The surface that the nanobody covered was mostly helical: a patch of leucines and alanines, bordered by charged and polar side chains. It belonged to the target, a DUF4065 domain-containing protein from Archaea.

Target sequence: MEDNARDYIIDSGMKLLGQQTLANEKGRRSFQSLCFLMQCMAGEHNYKFDWRNSRPYSETLEDEMSEKLAAALRGYPTTKNKDFLQIISGLEEGTLNAHELLDISASYEFVKRAIVLEGRRAIEFITEHPDKKSLVDRLCPNEDYMQIDSKLGQLSHDMQELIRLNLG

Starting nanobody: EVQLVESGGGLVQPGGSLRLSCAASGRTSSIFAMGWFRQAPGQEREFVALILLSSGYTDYSDSAKGRFTISRDNAKNTVYLQMNSLKPEDTGVYFCAAWAVGPLFYRYWGQGTQVTVSS

In silico complex, binder last:
Amino acid sequence: MEDNARDYIIDSGMKLLGQQTLANEKGRRSFQSLCFLMQCMAGEHNYKFDWRNSRPYSETLEDEMSEKLAAALRGYPTTKNKDFLQIISGLEEGTLNAHELLDISASYEFVKRAIVLEGRRAIEFITEHPDKKSLVDRLCPNEDYMQIDSKLGQLSHDMQELIRLNLG
Amino acid sequence: EVQLVESGGGLVQPGGSLRLSCAASGRTSSIFAMGWFRQAPGQEREFVALILLSSGYTDYSDSAKGRFTISRDNAKNTVYLQMNSLKPEDTGVYFCAAWAVGPLFYRYWGQGTQVTVSS
Repeated sequence: MEDNARDYIIDSGMKLLGQQTLANEKGRRSFQSLCFLMQCMAGEHNYKFDWRNSRPYSETLEDEMSEKLAAALRGYPTTKNKDFLQIISGLEEGTLNAHELLDISASYEFVKRAIVLEGRRAIEFITEHPDKKSLVDRLCPNEDYMQIDSKLGQLSHDMQELIRLNLG
Repeated sequence: EVQLVESGGGLVQPGGSLRLSCAASGRTSSIFAMGWFRQAPGQEREFVALILLSSGYTDYSDSAKGRFTISRDNAKNTVYLQMNSLKPEDTGVYFCAAWAVGPLFYRYWGQGTQVTVSS
């Protein structure tokens, strides 16, 4: 059922990031980014994501995250999460933290898949947002658009592979 | 440490109303949710209501829906439980709960306030 597919995405996110990430805004943003990537990897469109505040965002997912958190709090024991944020931090030399890596990876994929921009145009669109320009400048100092696109493409690919490996 | 102090309990006739309050003090900056449980003599503590403090999202037990309303005053670190149309089966000790962020979730309890619904 389609409801089972949405439950799978949220439950997978809870397993990877932990229920505690839903307790604050930074964690919830990372949850949105992760679920967007998982949806893309599955070829699914169960959540409608928009470009909001320079990142992919789904209102339906946000509401369901609140429902899942409340249900978990009603039940006494909380489940332990995987150390997935620590694993993500290993994707590069610590220039960006795990939340920032999820953010830029999901943003890059959204721009390519949903806005349908590629190469220089994709990078120009992303870096028009000051928060994203800051991330790109830290990750890819003194690099041209072609080098930036290549690095973000590799990062997004590596992120998707980490997600796939930690779901199985 | 977080301390929770409940107030507002008492004796009320069936059909009456009570408003419970729970004030949180101590290290309250990590609290992200608060709620109420109740316990009748010889029974296990059961969930009544909760509220997620940032969003205002609320959740209720089946027995509370339509009769009870949880609300918050974040400036005072306080939550309220407005209980209407009270029944004898609502009798019990009402405990405030707060959930805080740490390496895992921490749940704190108040000492409880007695609610008695009888003629």

Numbering runs sequentially along each chain, without an antibody scheme. All structures and outcomes were computed, so they describe predicted interface quality that no experiment has checked.

At the start, the binder's Phe32 in CDR1 and Trp99 and Phe105 in CDR3 gathered around target Leu73. From CDR2, Leu50, Leu52 and Tyr57 lay along the target helix between Ser66 and Ala70. Binder Asp59 and framework Phe47 met target Arg74, while binder Arg107 rested on target Tyr76. Each trial made one or more swaps in the template, meaning the best binder so far.

Trial 1, Tyr57His + Asp59Glu, underperformed the starting design in silico. The smaller histidine kept target Ser66 and Glu67 but no longer reached Ala70. Glutamate preserved the negative charge yet lost the salt bridge to target Arg74, suggesting that side-chain length mattered to that pairing. Binder Arg107 also left target Tyr76.

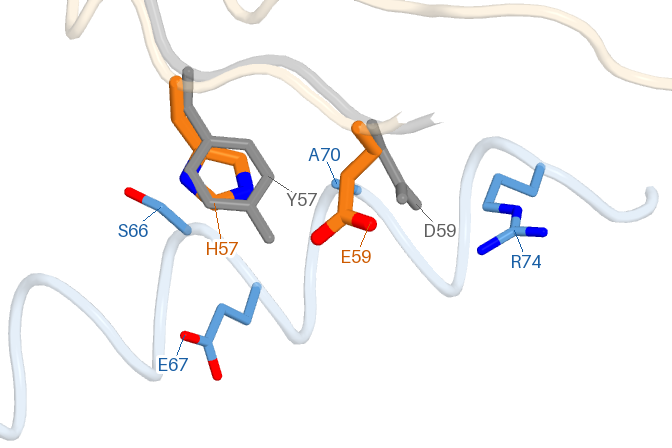
Tyr57His + Asp59Glu beside target Ser66, Glu67, Ala70 and Arg74, with old side chains gray, new ones orange and target residues blue. In every panel, a dashed line is a polar contact in that particular model; the discussion ignores those that don't recur across predictions.

In trial 2, Ser55Arg was predicted to boost binding. Serine had only grazed target Ser66, whereas the long, positively charged arginine formed salt bridges with target Glu25 and Glu62. These gains apparently outweighed any repulsion from nearby target Arg28. This design became the template.

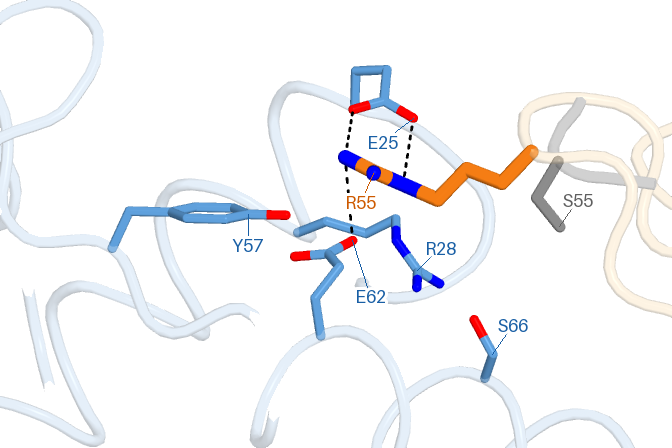
Ser55Arg with target Glu25, Arg28, Tyr57, Glu62 and Ser66.

Ser54Val + Phe105Ile, trial 3, came out ahead in the prediction and was carried forward. Where serine had just brushed target Glu25, valine fitted against Ala23, Asn24, Glu25 and Arg28. Isoleucine kept target Gln20 and Leu73 but gave up the ring's contacts with Gln19 and Leu69. Nearby, binder Leu104 reached target Thr79, and binder Arg107 hydrogen-bonded to the backbone of target Gly75. This trial alone could not divide the credit.

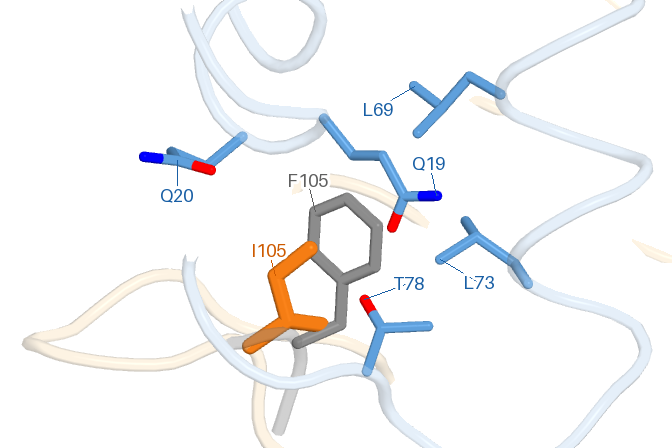
Phe105Ile among target Gln19, Gln20, Leu69, Leu73 and Thr78.

Trial 4 combined Leu50Ile + Val54Tyr + Tyr57Arg and ranked about level with the template, which stayed in place. Binder position 50 shifted from target Ala70 to Leu73. Tyr54 retained only target Arg28 from valine's contacts but hydrogen-bonded to Glu62, and Arg57 exchanged packing on target Ala70 for a salt bridge with Glu67. Binder Arg55 traded target Glu25 for target Glu59. Gains and losses may have cancelled.

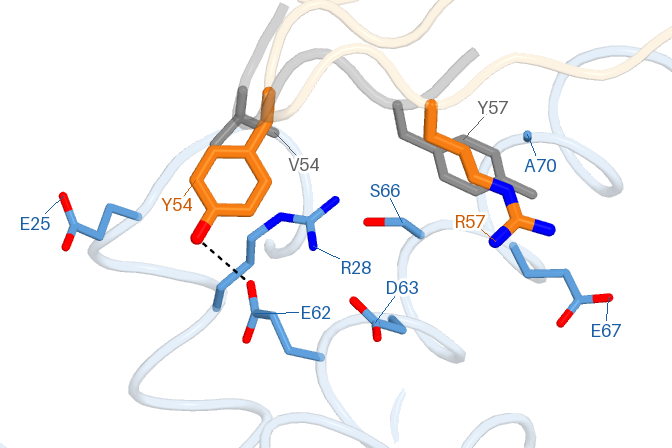
Val54Tyr + Tyr57Arg with target residues including Arg28, Glu62, Glu67 and Ala70.

For Phe32Leu + Arg107Glu, in trial 5, the predicted effect was negative. Leucine still touched target Ala23 and Leu69 but fell short of Leu73. Glutamate lost arginine's hydrogen bond to target Gly75 and its packing against Tyr76, and binder Leu104 left target Thr79. Either the smaller hydrophobic group or the missing arginine could have been responsible.

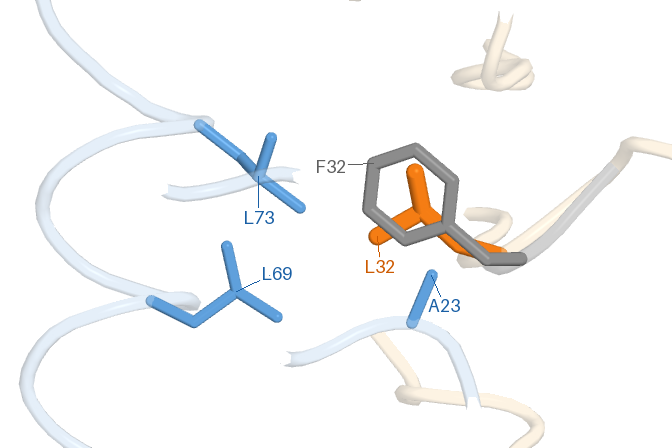
Phe32Leu next to target Ala23, Leu69 and Leu73.

Trial 6, Phe32Leu + Arg55Tyr, ranked lower than the template. This time Leu32 held only target Ala23, losing both Leu69 and Leu73. The uncharged tyrosine lay against target Arg28 and Glu62 but could not replace arginine's salt bridges. Hydrophobic packing and charge pairing thus receded together, and both may have contributed.

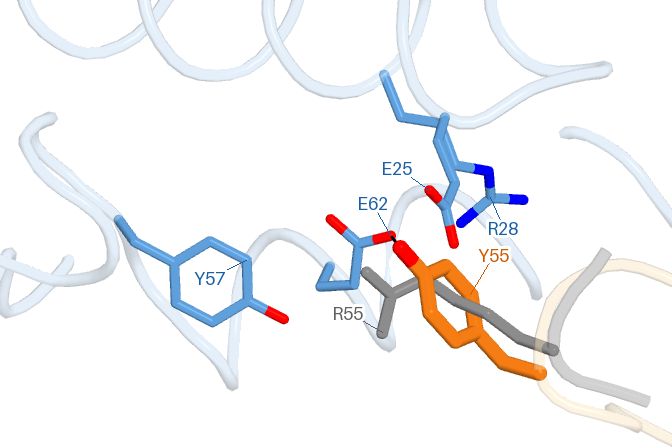
Arg55Tyr with target Glu25, Arg28, Tyr57 and Glu62.

Val54Gly, alone in trial 7, left predicted binding essentially unchanged, and the template kept valine. Glycine made no lasting contact with the target, so the packing on Ala23, Asn24, Glu25 and Arg28 vanished, although binder Val101 picked up target Ala23. Valine's contacts therefore seemed dispensable, which pointed indirectly to Phe105Ile as the more useful swap in trial 3.

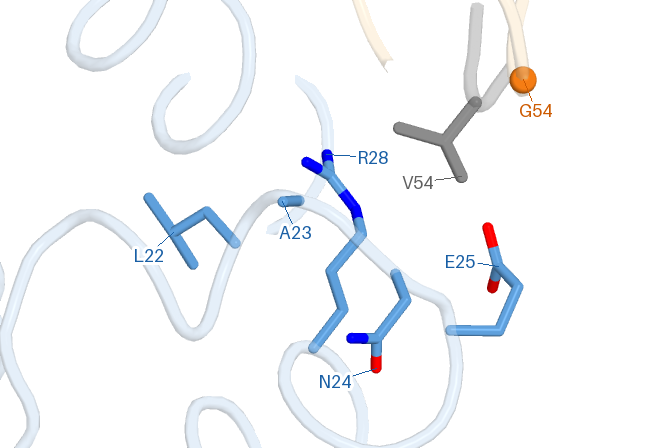
Val54Gly beside target Leu22, Ala23, Asn24, Glu25 and Arg28.

Trial 8 introduced Arg55Lys + Trp99Ile and came out far behind in the prediction. The binder could not be placed reliably on the target, leaving no new contacts to interpret. Lysine conserved the positive charge, whereas isoleucine removed the broad ring that had rested on target Leu73. That made the loss of tryptophan a plausible cause, though it was never tested alone.

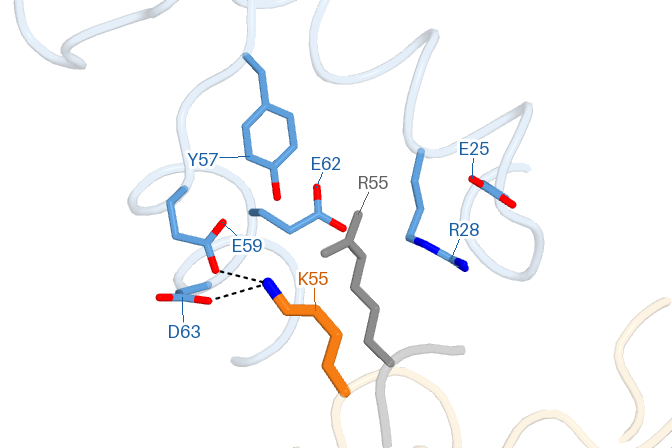
Arg55Lys with target Glu25, Arg28, Tyr57, Glu59, Glu62 and Asp63.

In trial 9, Val54Asp + Asp59Ile + Arg107Glu was predicted to diminish binding. Asp54 replaced valine's packing with a salt bridge to target Arg28, but Ile59 forfeited the one to target Arg74. Glu107 stayed on target Tyr76 without the hydrogen bond to Gly75. Binder Arg55 moved from target Glu25 to Asp63, and binder Tyr57 left target Ala70. The new charge pairs apparently did not cover the losses.

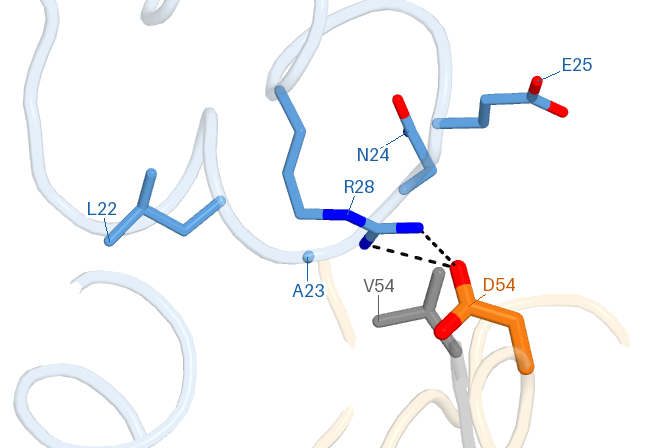
Val54Asp near target Leu22, Ala23, Asn24, Glu25 and Arg28.

With Arg55Leu + Leu104Gly, trial 10 roughly matched the template in silico and was not adopted. Leucine touched target Arg28 and made no salt bridges, glycine gave up target Thr79 and Lys80, and binder Val54 lost most of its packing. The contacts did not explain why this cost so little. Relief of the repulsion from target Arg28, or some benefit of glycine, might have compensated.

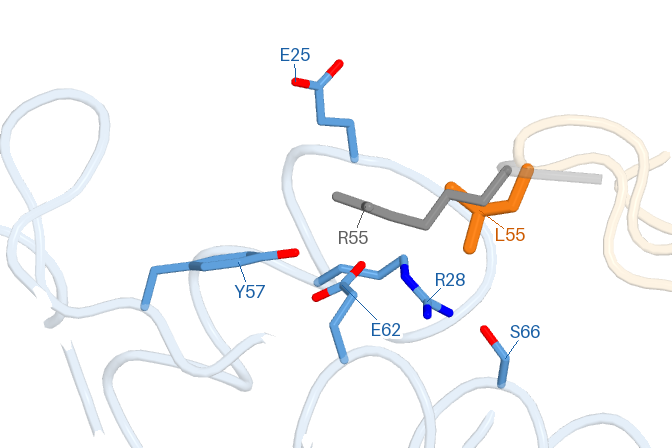
Arg55Leu with target Glu25, Arg28, Tyr57, Glu62 and Ser66.

The single swap of trial 11, Ala33Tyr, ranked far lower. Alanine had sat in glancing contact with target Leu73, and with tyrosine no dependable arrangement of the complex emerged. The likely reading was that a large ring found no room there. A residue that hardly touches the target can still need to be small.

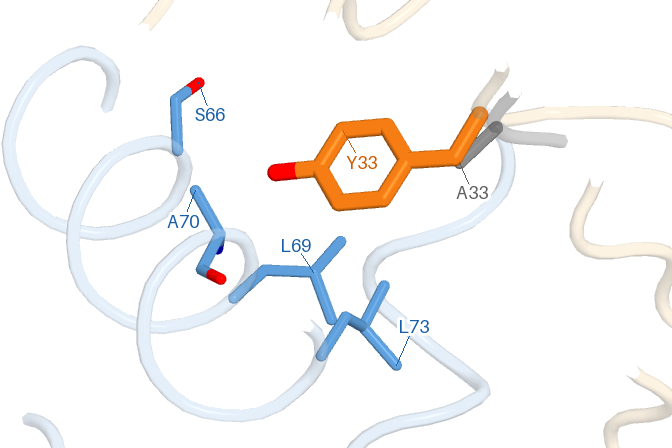
Ala33Tyr with target Ser66, Leu69, Ala70 and Leu73.

Trial 12, Leu50Pro + Tyr57Phe + Ile105Ser, had a negative predicted effect. Pro50 moved from target Ala70 to Leu73, and Phe57 from target Ala70 to Asp63. Ser105 hydrogen-bonded to target Gln20 and touched Tyr76, but abandoned isoleucine's hydrophobic contact with Leu73. Proline may also have strained the binder's backbone, so no single cause stood out.

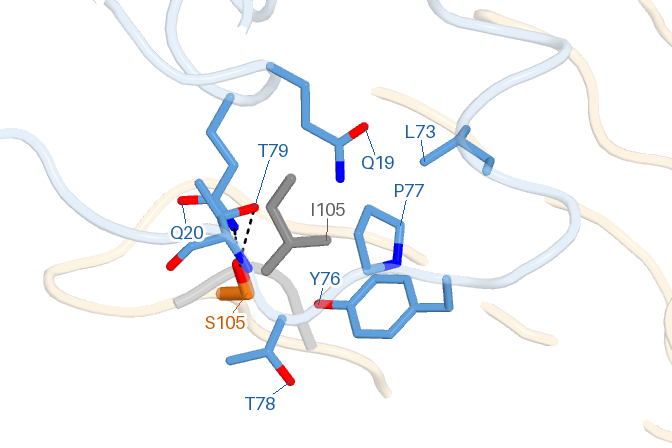
Ile105Ser with target residues including Gln19, Gln20, Leu73 and Tyr76.

Arg55Lys + Tyr57Ile + Asp59Ile underperformed in silico in trial 13. Lysine paired with target Glu62 but not Glu25. Ile57 merely skimmed target Ser66, where the ring had covered Ser66, Glu67 and Ala70. Ile59 kept target Ala70 but had no polar group to offer Arg74. Each swap thinned the interface, and binder Phe32 also slipped off target Leu69.

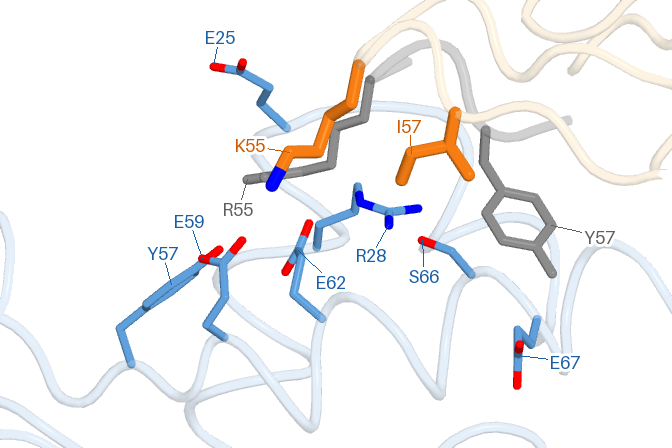
Arg55Lys + Tyr57Ile with target residues including Glu25, Glu62, Ser66 and Glu67.

Trial 14 made the swaps Leu50Glu + Tyr57Ser, which were predicted to diminish binding sharply. No trustworthy model of the bound state was obtained. Both original side chains had covered target Ala70, so placing a charge against that nonpolar spot while removing the neighbouring ring probably disrupted the packing along the helix.

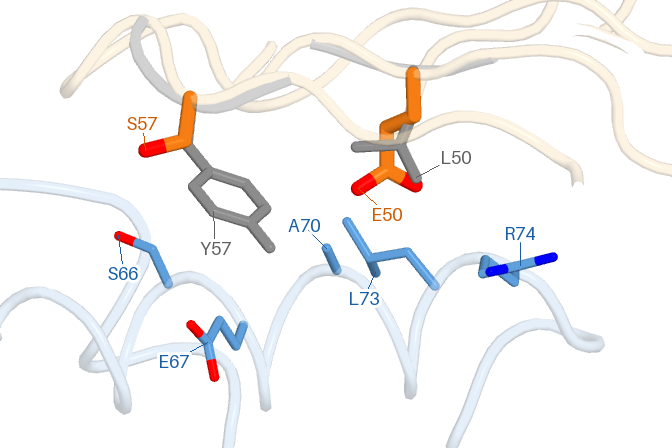
Leu50Glu + Tyr57Ser, laid onto the earlier design's pose, with target Ser66, Glu67, Ala70, Leu73 and Arg74.

In trial 15, Asp59Asn + Leu104Gly + Tyr106Val outperformed the template in silico and replaced it. Asparagine stayed on target Ala70 and held Arg74 through a hydrogen bond instead of a salt bridge, so a negative charge was evidently not required. Gly104 lost target Thr79 and Lys80 and only brushed Gln20, while neither residue at binder position 106 engaged the target consistently. These contacts gave no clear reason for the gain, which could not be assigned to any one swap.

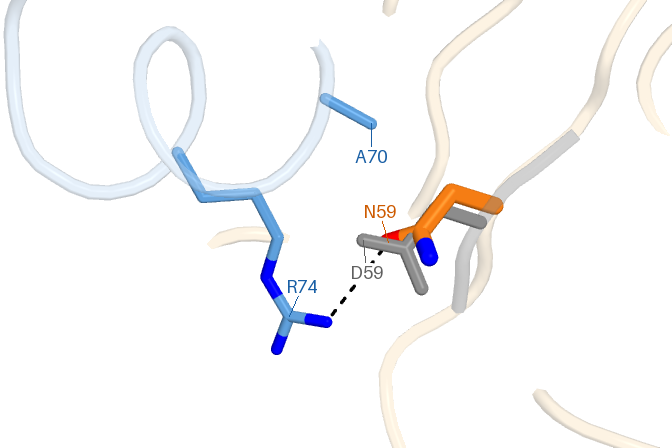
Asp59Asn beside target Ala70 and Arg74.

Trial 16, Arg55Pro + Arg107Tyr, fell far behind the new template in the prediction. Proline lost the salt bridges to target Glu25 and Glu62, along with a hydrogen bond to target Tyr57, and may have distorted CDR2. Tyr107 kept the packing on target Tyr76 and added a hydrogen bond to its backbone, with binder Trp109 joining in against that residue. The contacts cast more suspicion on proline, without isolating it.

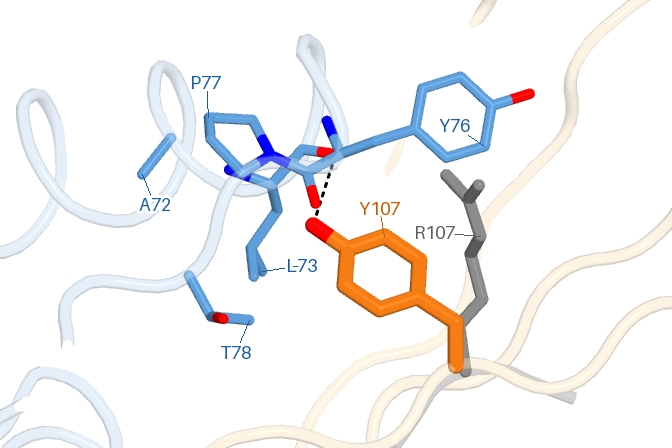
Arg107Tyr with target Ala72, Leu73, Tyr76, Pro77 and Thr78.

Arg107Ser, in trial 17, ranked lower than the template. Arginine had lain against target Tyr76, whereas the short serine found no stable partner. Because this swap came alone, the loss belonged to position 107, most likely through the missing contact with the tyrosine.

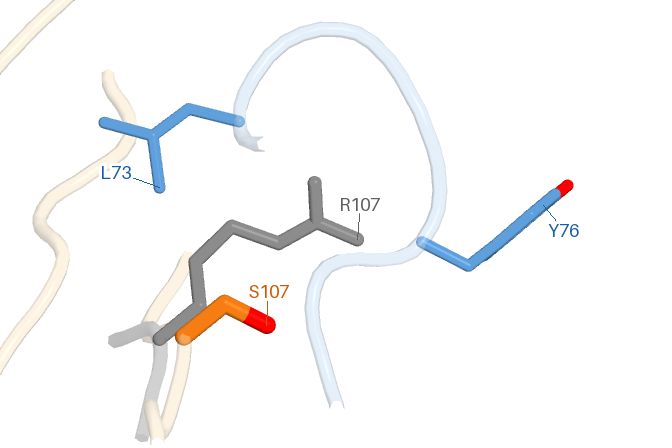
Arg107Ser near target Leu73 and Tyr76.

The best design overall came from trial 15 and carried Ser54Val + Ser55Arg + Asp59Asn + Leu104Gly + Phe105Ile + Tyr106Val. It ranked far higher than the start, and its interface was predicted with confidence.

Final nanobody: EVQLVESGGGLVQPGGSLRLSCAASGRTSSIFAMGWFRQAPGQEREFVALILLVRGYTNYSDSAKGRFTISRDNAKNTVYLQMNSLKPEDTGVYFCAAWAVGPGIVRYWGQGTQVTVSS

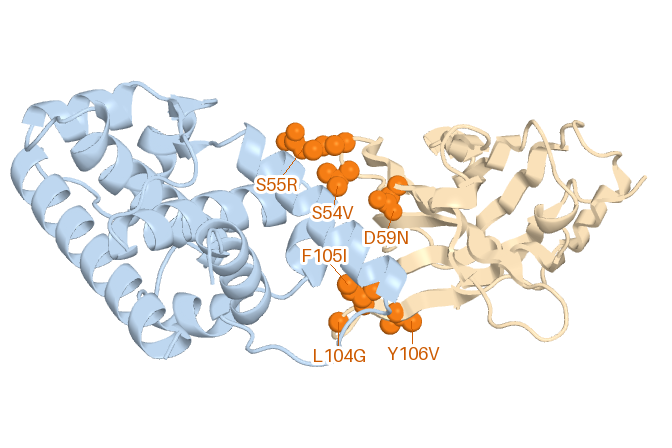
The whole final complex, with the target pale blue, the binder pale orange and side chains that differ from the start as orange spheres.

Taken together, the predictions favored a binder that covered the target's Ala23, Leu69, Ala70 and Leu73 with hydrophobic side chains. In the best design these were aromatic residues at binder positions 32, 57 and 99, leucines at 50 and 52, and isoleucine at 105, although none was tested by a single swap. Around that core, they favored arginine at 55, facing target Glu25 and Glu62, and arginine at 107, against target Tyr76. Each beat serine in a direct comparison, though leucine at 55 was tolerated alongside Gly104. The leading designs also met target Arg74 with binder Phe47 and a short polar side chain at 59, asparagine or aspartate. Binder position 54 was forgiving, and 104 needed no large side chain.

The clearest thing to avoid was a bulky ring at binder position 33. On the weaker evidence of combined swaps, the predictions also argued against proline at 50 or 55, a negative charge at 50 or 107, and giving up the aromatic rings that covered the target's hydrophobic patch.